A small helical binder set against a β-sheet has two chemical problems to solve: covering exposed aromatic and aliphatic side chains, and accommodating the polar and acidic groups that lie among them. Here the sheet and its neighboring loops belong to a plasmid stabilization system protein from Hyphomicrobiales, and the binder is an 87-residue minibinder that touches it with its second and third helices.

Target sequence: MREIKESESFGAAVTALGGYRAIDKAMEAIVEGLYRNPFGFDSHQNDWCSFRYARTKRIDSIPPLIVIFTIEENGDVVLQHVEEDDNPYIE

Starting binder: MSEEEKRELLRELERTAERLEEKAEEYARRDPEAAREFESLLRSIQSAMEALRNMEGEEGGEDFRMLRITAQVLMNKSEDFSRRLEQ

The two are predicted to dock like this:
């Protein structure tokens, strides 16, 4: 069974959004998909690295999010970053 | 992106580059394959830093966003590789 791990920077990013409880419903939907098939999510590749990402819809008071992750050779998922999606002021 | 946010990100990347440089030197004789991986990560970090420095004005908020995310992923890869070697 694959594991879902978190980088240290992911935890800091969640704190910046108000903590895990502030975004829990959005994360639940993403995590279920990651357990089923992390390779089904969109990917981004550039000259330096590659990563995959998952986007959420607005859910109640939770704005849309984009969650960045990578997949290790053993199939484990590492959550790398999260932030608000489509917010022009997140720069 | 504010100039302050850019400066902070560049500072983090500089720290990462310094650590990668030290690791590459540390492993140069005893584990050349590891030293090569540290050097590869170092080049990626330095290239991302240069790209970030050359971004000006409002030249594409999405490009800034993707570069910032890329930088974070690279820093995470560097930390993860170091951690695995020291276990």
């Amino acid at each position: 069974m694959r594991e879902i791990k978190e980088s240290e920077s992911f935890g800091a990013a969640v704190t910046a959004l108000g903590g895990y409880r502030a975004i829990d419903k959005a994360m639940e939907a993403i995590v279920e998909g990651l357990y089923r098939n992390p390779f089904g999510f969109d990917s981004h590749q550039n000259d330096w690295c590659s990563f995959r990402y998952a986007r959420t819809k607005r859910i109640d008071s939770i704005p849309p999010l984009i969650v960045i992750f990578t997949i290790e050779e053993n199939g484990d998922v590492v959550l790398q970053h999260v932030e608000e999606d489509d917010n022009p002021y997140i720069e | 992106m504010s100039e302050e946010e850019k400066r902070e990100l560049l500072r983090e990347l500089e720290r990462t580059a310094e650590r990668l440089e030290e690791k590459a030197e540390e492993y140069a004789r005893r584990d050349p394959e590891a030293a090569r991986e540290f050097e590869s990560l170092l080049r990626s970090i330095q290239s991302a830093m240069e790209a970030l420095r050359n971004m000006e004005g409002e030249e594409g908020g999405e490009d800034f966003r993707m570069l910032r995310i890329t930088a974070q992923v690279l820093m995470n890869k560097s930390e993860d590789f170091s951690r695995r070697l020291e276990q």

Every structure described here, and every gain, loss or tie, is a computational estimate rather than a measurement. Each mutant is made from, and compared with, the parent, meaning the best design up to that point. Replacements are always in the binder, and residues of the target are marked as such.

## Mutant 1

Where Arg65Tyr, Thr70Met and Asn76Trp are made, this binder's predicted affinity slips. All three lie on helix 3. Arg65 forms salt bridges with target Glu83 and Asp85, whereas tyrosine hydrogen-bonds to that glutamate and rests on target Asn87. Met70 packs more widely than threonine but gives up a hydrogen bond to target Asn46, and Trp76 forfeits those to target Ser9 and Gln80. The added bulk may not repay the lost polar contacts. The starting design remains the parent.

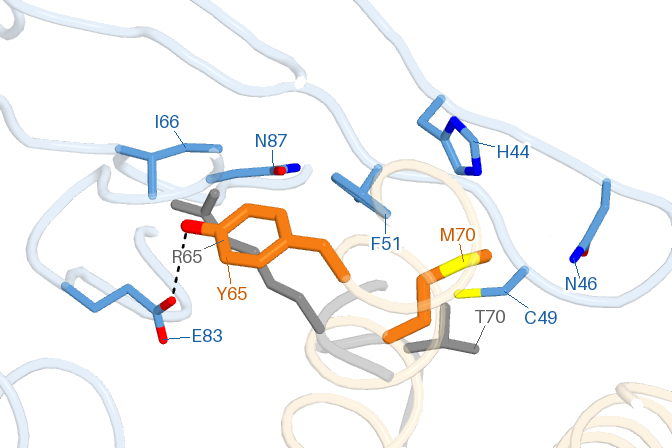
Thr70Met and Arg65Tyr, with old side chains in gray, new ones in orange and target residues, including Asn46, Phe51 and Glu83, in blue. Dashes in these pictures mark polar contacts in a single prediction; the text counts only contacts that most of the models share.

## Mutant 2

For the binder in complex with the target, the Leu67Asn, Arg83Glu and Arg84Lys variant is predicted to reduce affinity. Leu67 lies against target Trp48, which asparagine only grazes. Arg83 pairs with target Glu8, so Glu83 turns attraction into likely repulsion, a plausible contributor. Neither residue at binder position 84 makes a lasting contact. The parent stays.

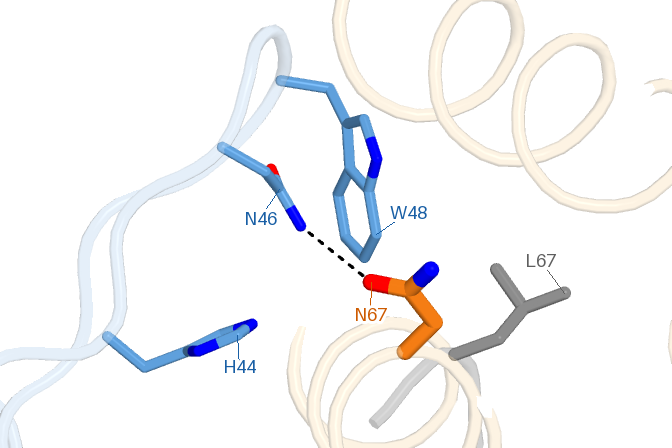
Leu67Asn beside target His44, Asn46 and Trp48.

## Mutant 3

The Ile69Leu change is modelled as neutral for binding. Both isomers sit on target Phe51 and Ile68, so this hydrophobic patch seems to tolerate a shift in branching. Binder Leu67 loses its contact with target Trp48 at no evident cost. Ile69 is retained.

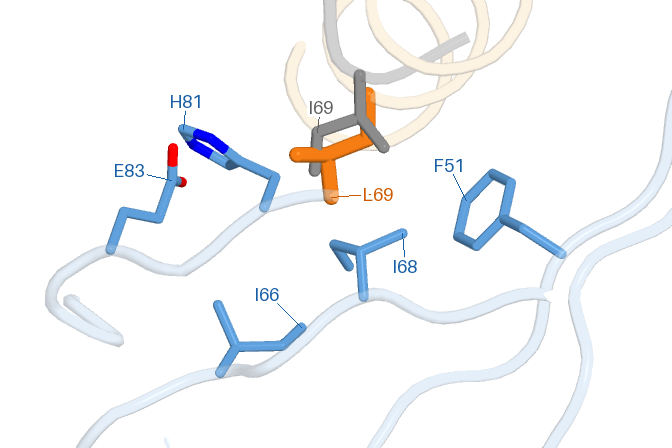
Ile69Leu among target Phe51, Ile68 and His81.

## Mutant 4

Following Leu67Lys and Ile69His, the complex is predicted to be about equally stable. Lys67 lets go of target Trp48, while His69 keeps the packing on target Phe51 and Ile68 and adds a hydrogen bond to target Glu83. Either the effects offset each other or both positions are permissive. Neither replacement is carried forward.

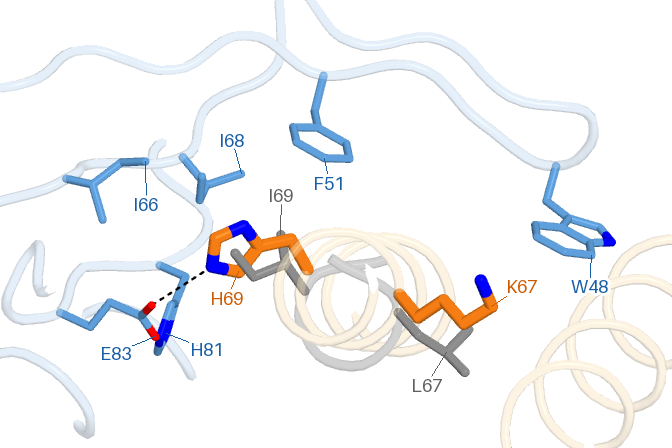
Ile69His and Leu67Lys with target Trp48, Phe51, Ile68 and Glu83.

## Mutant 5

Where Met1Phe and Ser47Thr are made, computed affinity falls. The binder's first residue has no steady contact in either form. On helix 2, Ser47 both touches and hydrogen-bonds to target Trp48, while threonine only touches it. Farther off, binder Asn76 loses its bond to target Gln80. The extra methyl group may disturb how the binder sits, though its effect is not isolated. The parent is unchanged.

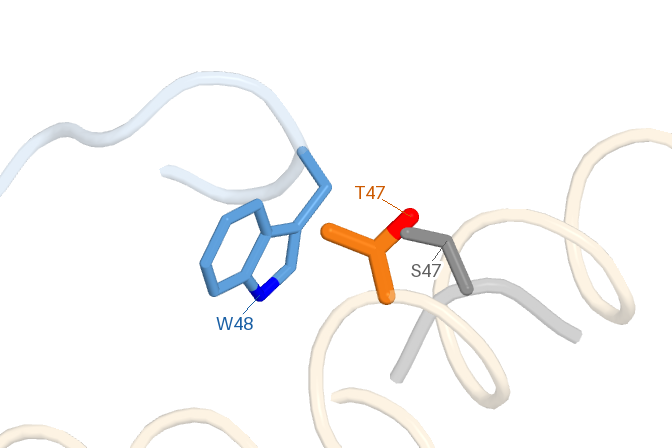
Ser47Thr next to target Trp48.

## Mutant 6

In complex with the target, the Arg65Trp variant is predicted to have enhanced affinity. Arginine's salt bridges to target Glu83 and Asp85 give way to an indole that covers target Ile66, Ile68 and Ile90 and still hydrogen-bonds to the glutamate. Exposed salt bridges are often worth little in water, so burying nonpolar surface while keeping a hydrogen bond is probably the better bargain. This mutant becomes the parent.

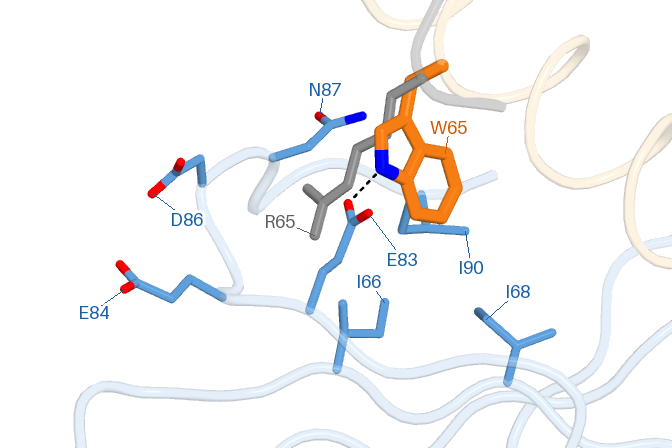
Arg65Trp among target Ile66, Ile68, Glu83 and Ile90.

## Mutant 7

The combined Glu62Phe, Trp65Val and Met66Thr change is expected to hurt binding. Phe62 leans on target Tyr89 just as glutamate does. Val65 also reaches that tyrosine but abandons the three isoleucines and the hydrogen bond, and Thr66 keeps target His44 while losing target Phe51. Removing the indole is the likeliest cause, although the replacements are not separated. The parent is kept.

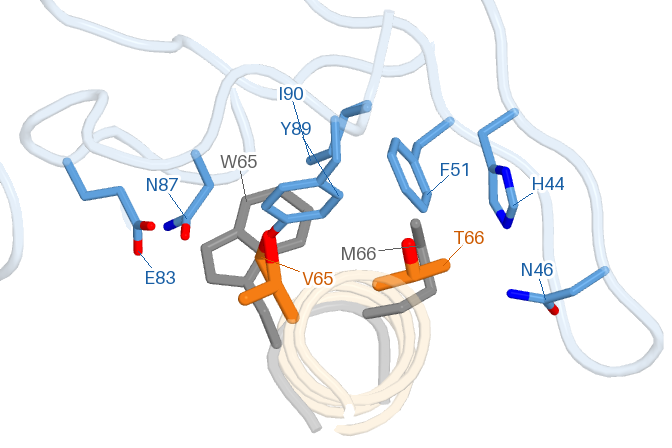
Trp65Val and Met66Thr near target His44, Phe51, Tyr89 and Ile90.

## Mutant 8

Following Arg84Asn, the modelled complex is about as stable as before. Near the end of helix 3, Arg84 forms a salt bridge with target Glu72 but also approaches target Lys5, which carries the same charge. Asparagine engages neither, so an attraction and a repulsion may simply disappear together. Arg84 stays.

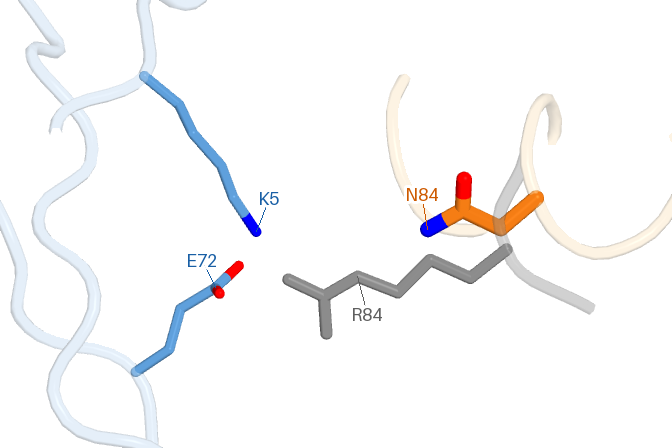
Arg84Asn with target Lys5 and Glu72.

## Mutant 9

Where Ala48Leu and Arg83Lys are made, predicted affinity climbs. On helix 2, Ala48 scarcely reaches target Trp48, whereas leucine is long enough to pack against the ring. Arg83 has no steady partner in this parent, and Lys83 forms a salt bridge with target Glu8. Better coverage of the indole and the restored charge pair could each contribute. Both replacements enter the new parent.

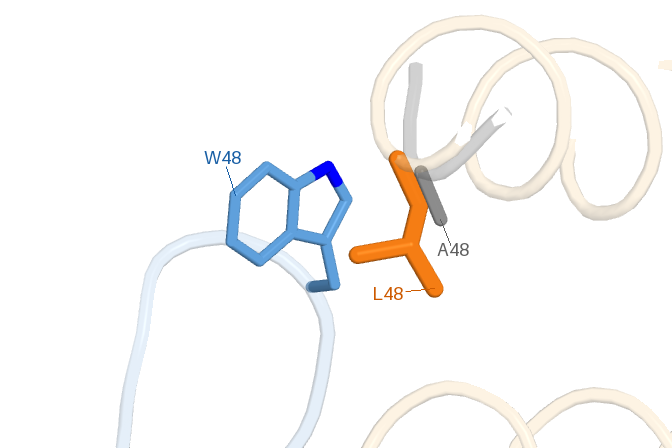
Ala48Leu against target Trp48.

## Mutant 10

For the bound complex, the Leu48Lys and Glu79Arg variant is computed to reduce affinity sharply. Lys48 no longer contacts target Trp48, and binder Ala51 and Leu67 come away from that ring too. Arg79 turns a like-charge approach to target Glu8 into a salt bridge, but binder Lys83 loses its own, so the acid merely changes partners. Uncovering the tryptophan is the more probable source of the loss. The parent stands.

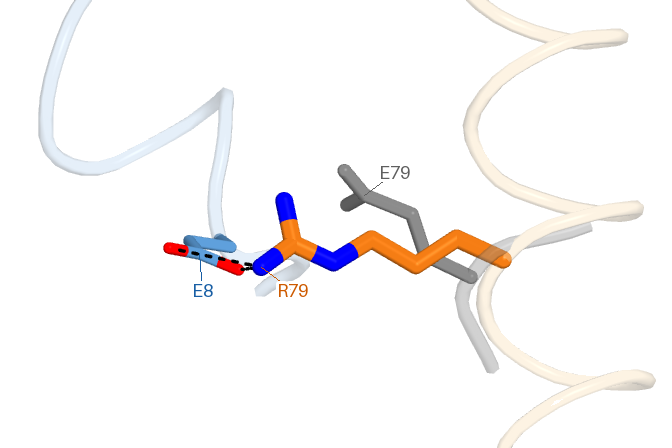
Glu79Arg beside target Glu8.

## Mutant 11

The Glu62Met, Leu67Val and Thr70His change is predicted to hurt binding. Met62 adds target Ile90 to the existing contact with target Tyr89, and Val67 stays on target Trp48. His70 preserves the hydrogen bond to target Asn46 and extends to target Phe51, which binder Val73 no longer touches. Crowding by the imidazole is possible, but the contacts do not clearly explain the decline. None of the three is kept.

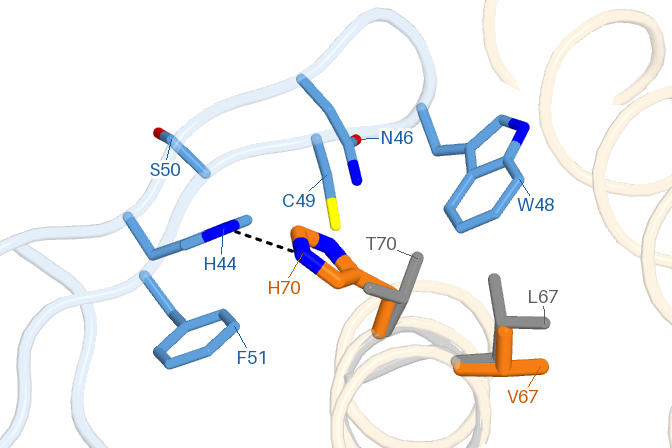
Thr70His and Leu67Val with target Asn46, Trp48, Cys49 and Phe51.

## Mutant 12

Following Trp65Met, Thr70Ile and Val73Leu, the complex is less stable in the prediction. Met65 only brushes the area the indole fills, and Ile70 has no hydroxyl to offer target Asn46. Leu73 keeps target Phe51 but trades target Cys49 and Gln80 for target Ile68. The binder shifts on the surface, and its Gln72 and Asn76 lose hydrogen bonds to target Ser7, Ser9 and Gln80. Hydrophobicity alone apparently cannot stand in for fit. The parent is retained.

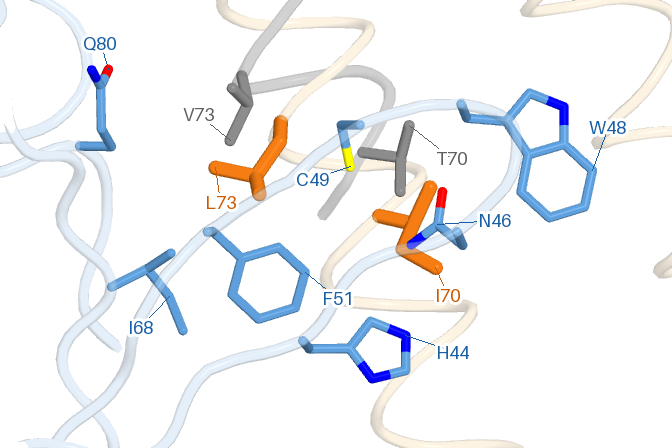
Val73Leu and Thr70Ile near target Asn46, Cys49, Phe51 and Ile68.

## Mutant 13

Where Glu62Gly, Met66Ile and Leu67Arg are made, modelled affinity rises. Gly62 largely gives up the contact with target Tyr89, while Ile66 and Arg67 take over the packing on target His44 and Trp48, respectively. Elsewhere, binder Ile69 gains target His81 and binder Gln72 settles against target Ser9. Arginine can lie favorably on an indole, and removing an acid may suit this acidic surface, but the contacts single out no cause. All three pass into the new parent.

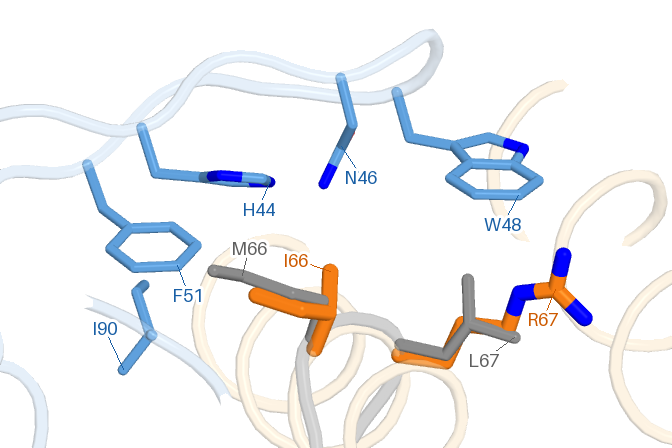
Met66Ile and Leu67Arg with target His44, Trp48 and Phe51.

## Mutant 14

With the target bound, the Ser44Asn and Ser47Gly variant is predicted to be about affinity-neutral. Ser44 hardly meets target Trp48, whereas Asn44 packs on it and hydrogen-bonds to its backbone. Gly47 loses serine's hydrogen bond to the same residue. One bond on helix 2 may be compensating for the other. The parent keeps both serines.

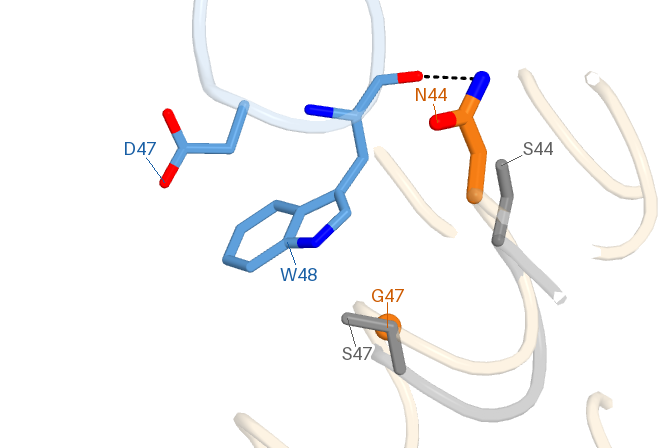
Ser44Asn and Ser47Gly beside target Asp47 and Trp48.

## Mutant 15

The Ala35Gly, Ser44Asn and Lys77Gln change is computed to be roughly neutral for binding. Binder positions 35 and 77 make no steady contact before or after. This time Asn44 only skims target Trp48, so its backbone hydrogen bond in the previous mutant seems to depend on context. Nothing is carried forward.

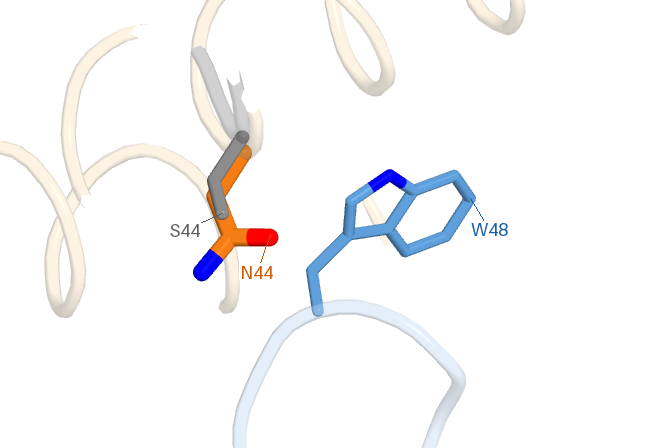
Ser44Asn next to target Trp48.

## Mutant 16

Following Lys77Gln alone, the predicted complex is about equally stable. Although this position is on helix 3, neither side chain holds on to the target, which suggests that its charge matters little. The parent keeps Lys77.

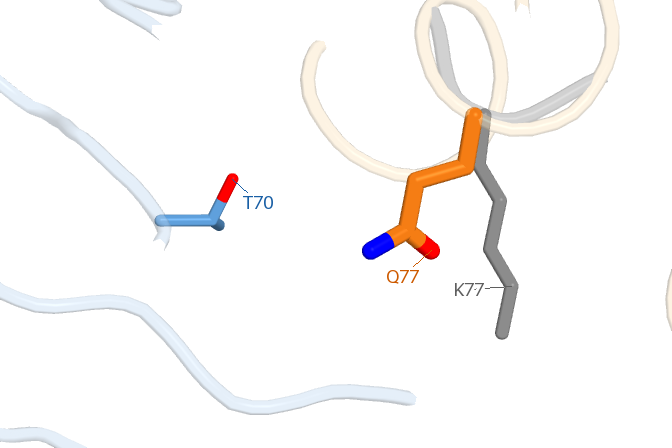
Lys77Gln with target Thr70.

## Mutant 17

Where Leu48Ile, Ile69Val and Asn76Gln are made, predicted affinity drops steeply. In the parent, Leu48 covers target Trp48, Ile69 rests on target Phe51, Ile68 and His81, and Asn76 hydrogen-bonds to target Ser7, Ser9 and Gln80. The mutant cannot be placed reliably on the target, so its contacts are unknown. Each replacement is conservative, but disturbing three parts of the interface at once may be too much. The parent is unchanged.

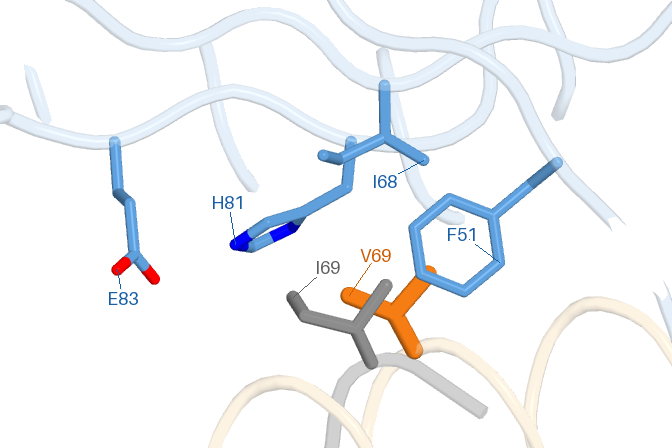
Ile69Val with target Phe51, Ile68, His81 and Glu83.

## Mutant 18

For the binder in complex with the target, the Asn76Gln variant is predicted to be affinity-reducing. Glutamine still touches target Ser7 but makes none of asparagine's three hydrogen bonds, and binder Gln72 also loses its hold on target Ser9. One extra methylene probably carries the amide past its partners. The loss is smaller than in the previous mutant, suggesting that the other two replacements add to it there. Asn76 stays.

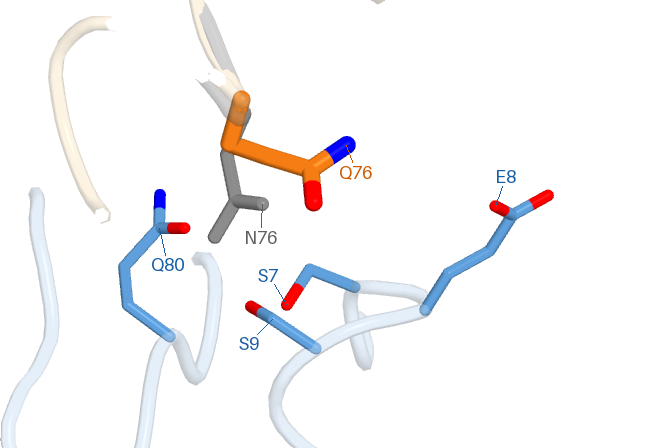
Asn76Gln among target Ser7, Glu8, Ser9 and Gln80.

## Mutant 19

The Arg29Asp change is expected to be about neutral for binding. This position is on helix 1, away from the target, and neither residue makes a steady contact, which is probably why reversing the charge has so little effect. The parent is retained.

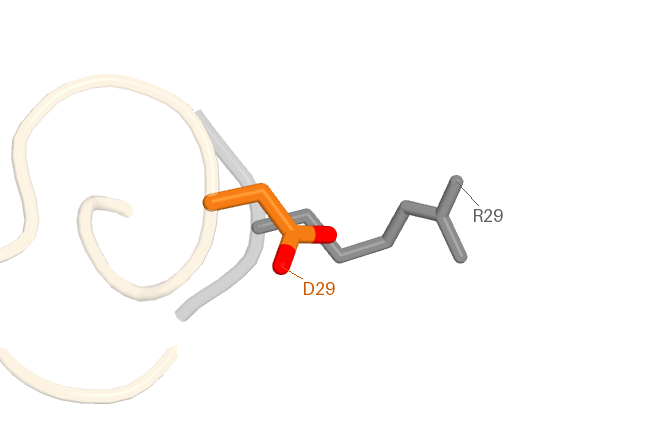
Arg29Asp, with no target residue close enough to be drawn.

## What the target favors

The best design overall is mutant 13, which carries Ala48Leu, Glu62Gly, Arg65Trp, Met66Ile, Leu67Arg and Arg83Lys. Its interface is modelled with confidence, and it is predicted to bind far better than the starting design.

Final binder: MSEEEKRELLRELERTAERLEEKAEEYARRDPEAAREFESLLRSIQSLMEALRNMEGEEGGGDFWIRRITAQVLMNKSEDFSKRLEQ

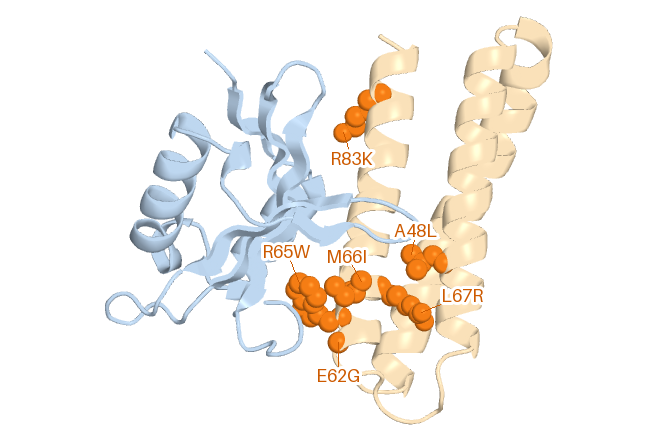
The whole final complex, with the target in pale blue, the binder in pale orange and side chains that differ from the start as orange spheres.

The predictions favor tryptophan at binder position 65, where one side chain covers the target's isoleucines and hydrogen-bonds to target Glu83. This is the only gain traced to a single replacement, and mutants with tyrosine, valine or methionine there all fare worse, though each has other changes. They also favor asparagine at binder position 76, a short amide that fits target Ser7, Ser9 and Gln80 where glutamine does not.

Target Trp48 appears to want nonpolar cover, supplied by binder Leu48 with help from Ala51 and Arg67, and a hydrogen bond, supplied by binder Ser47. Across the sheet, binder Ile69 and Val73 rest on target Phe51, Ile66 meets target His44, and Thr70 bonds to target Asn46. Position 69 also accepts leucine, whereas every mutant with a larger residue at 70 does worse. At the edges, binder Arg68 and Lys83 provide positive charges for target Glu83 and Glu8. Binder positions 29, 77 and 84 tolerate the replacements tried.

The predictions argue against removing the indole at binder position 65 or lengthening position 76. Less certainly, because these come in combinations, they disfavor lysine at binder position 48, an acid at 83, and extra bulk at 47, 70 or 73.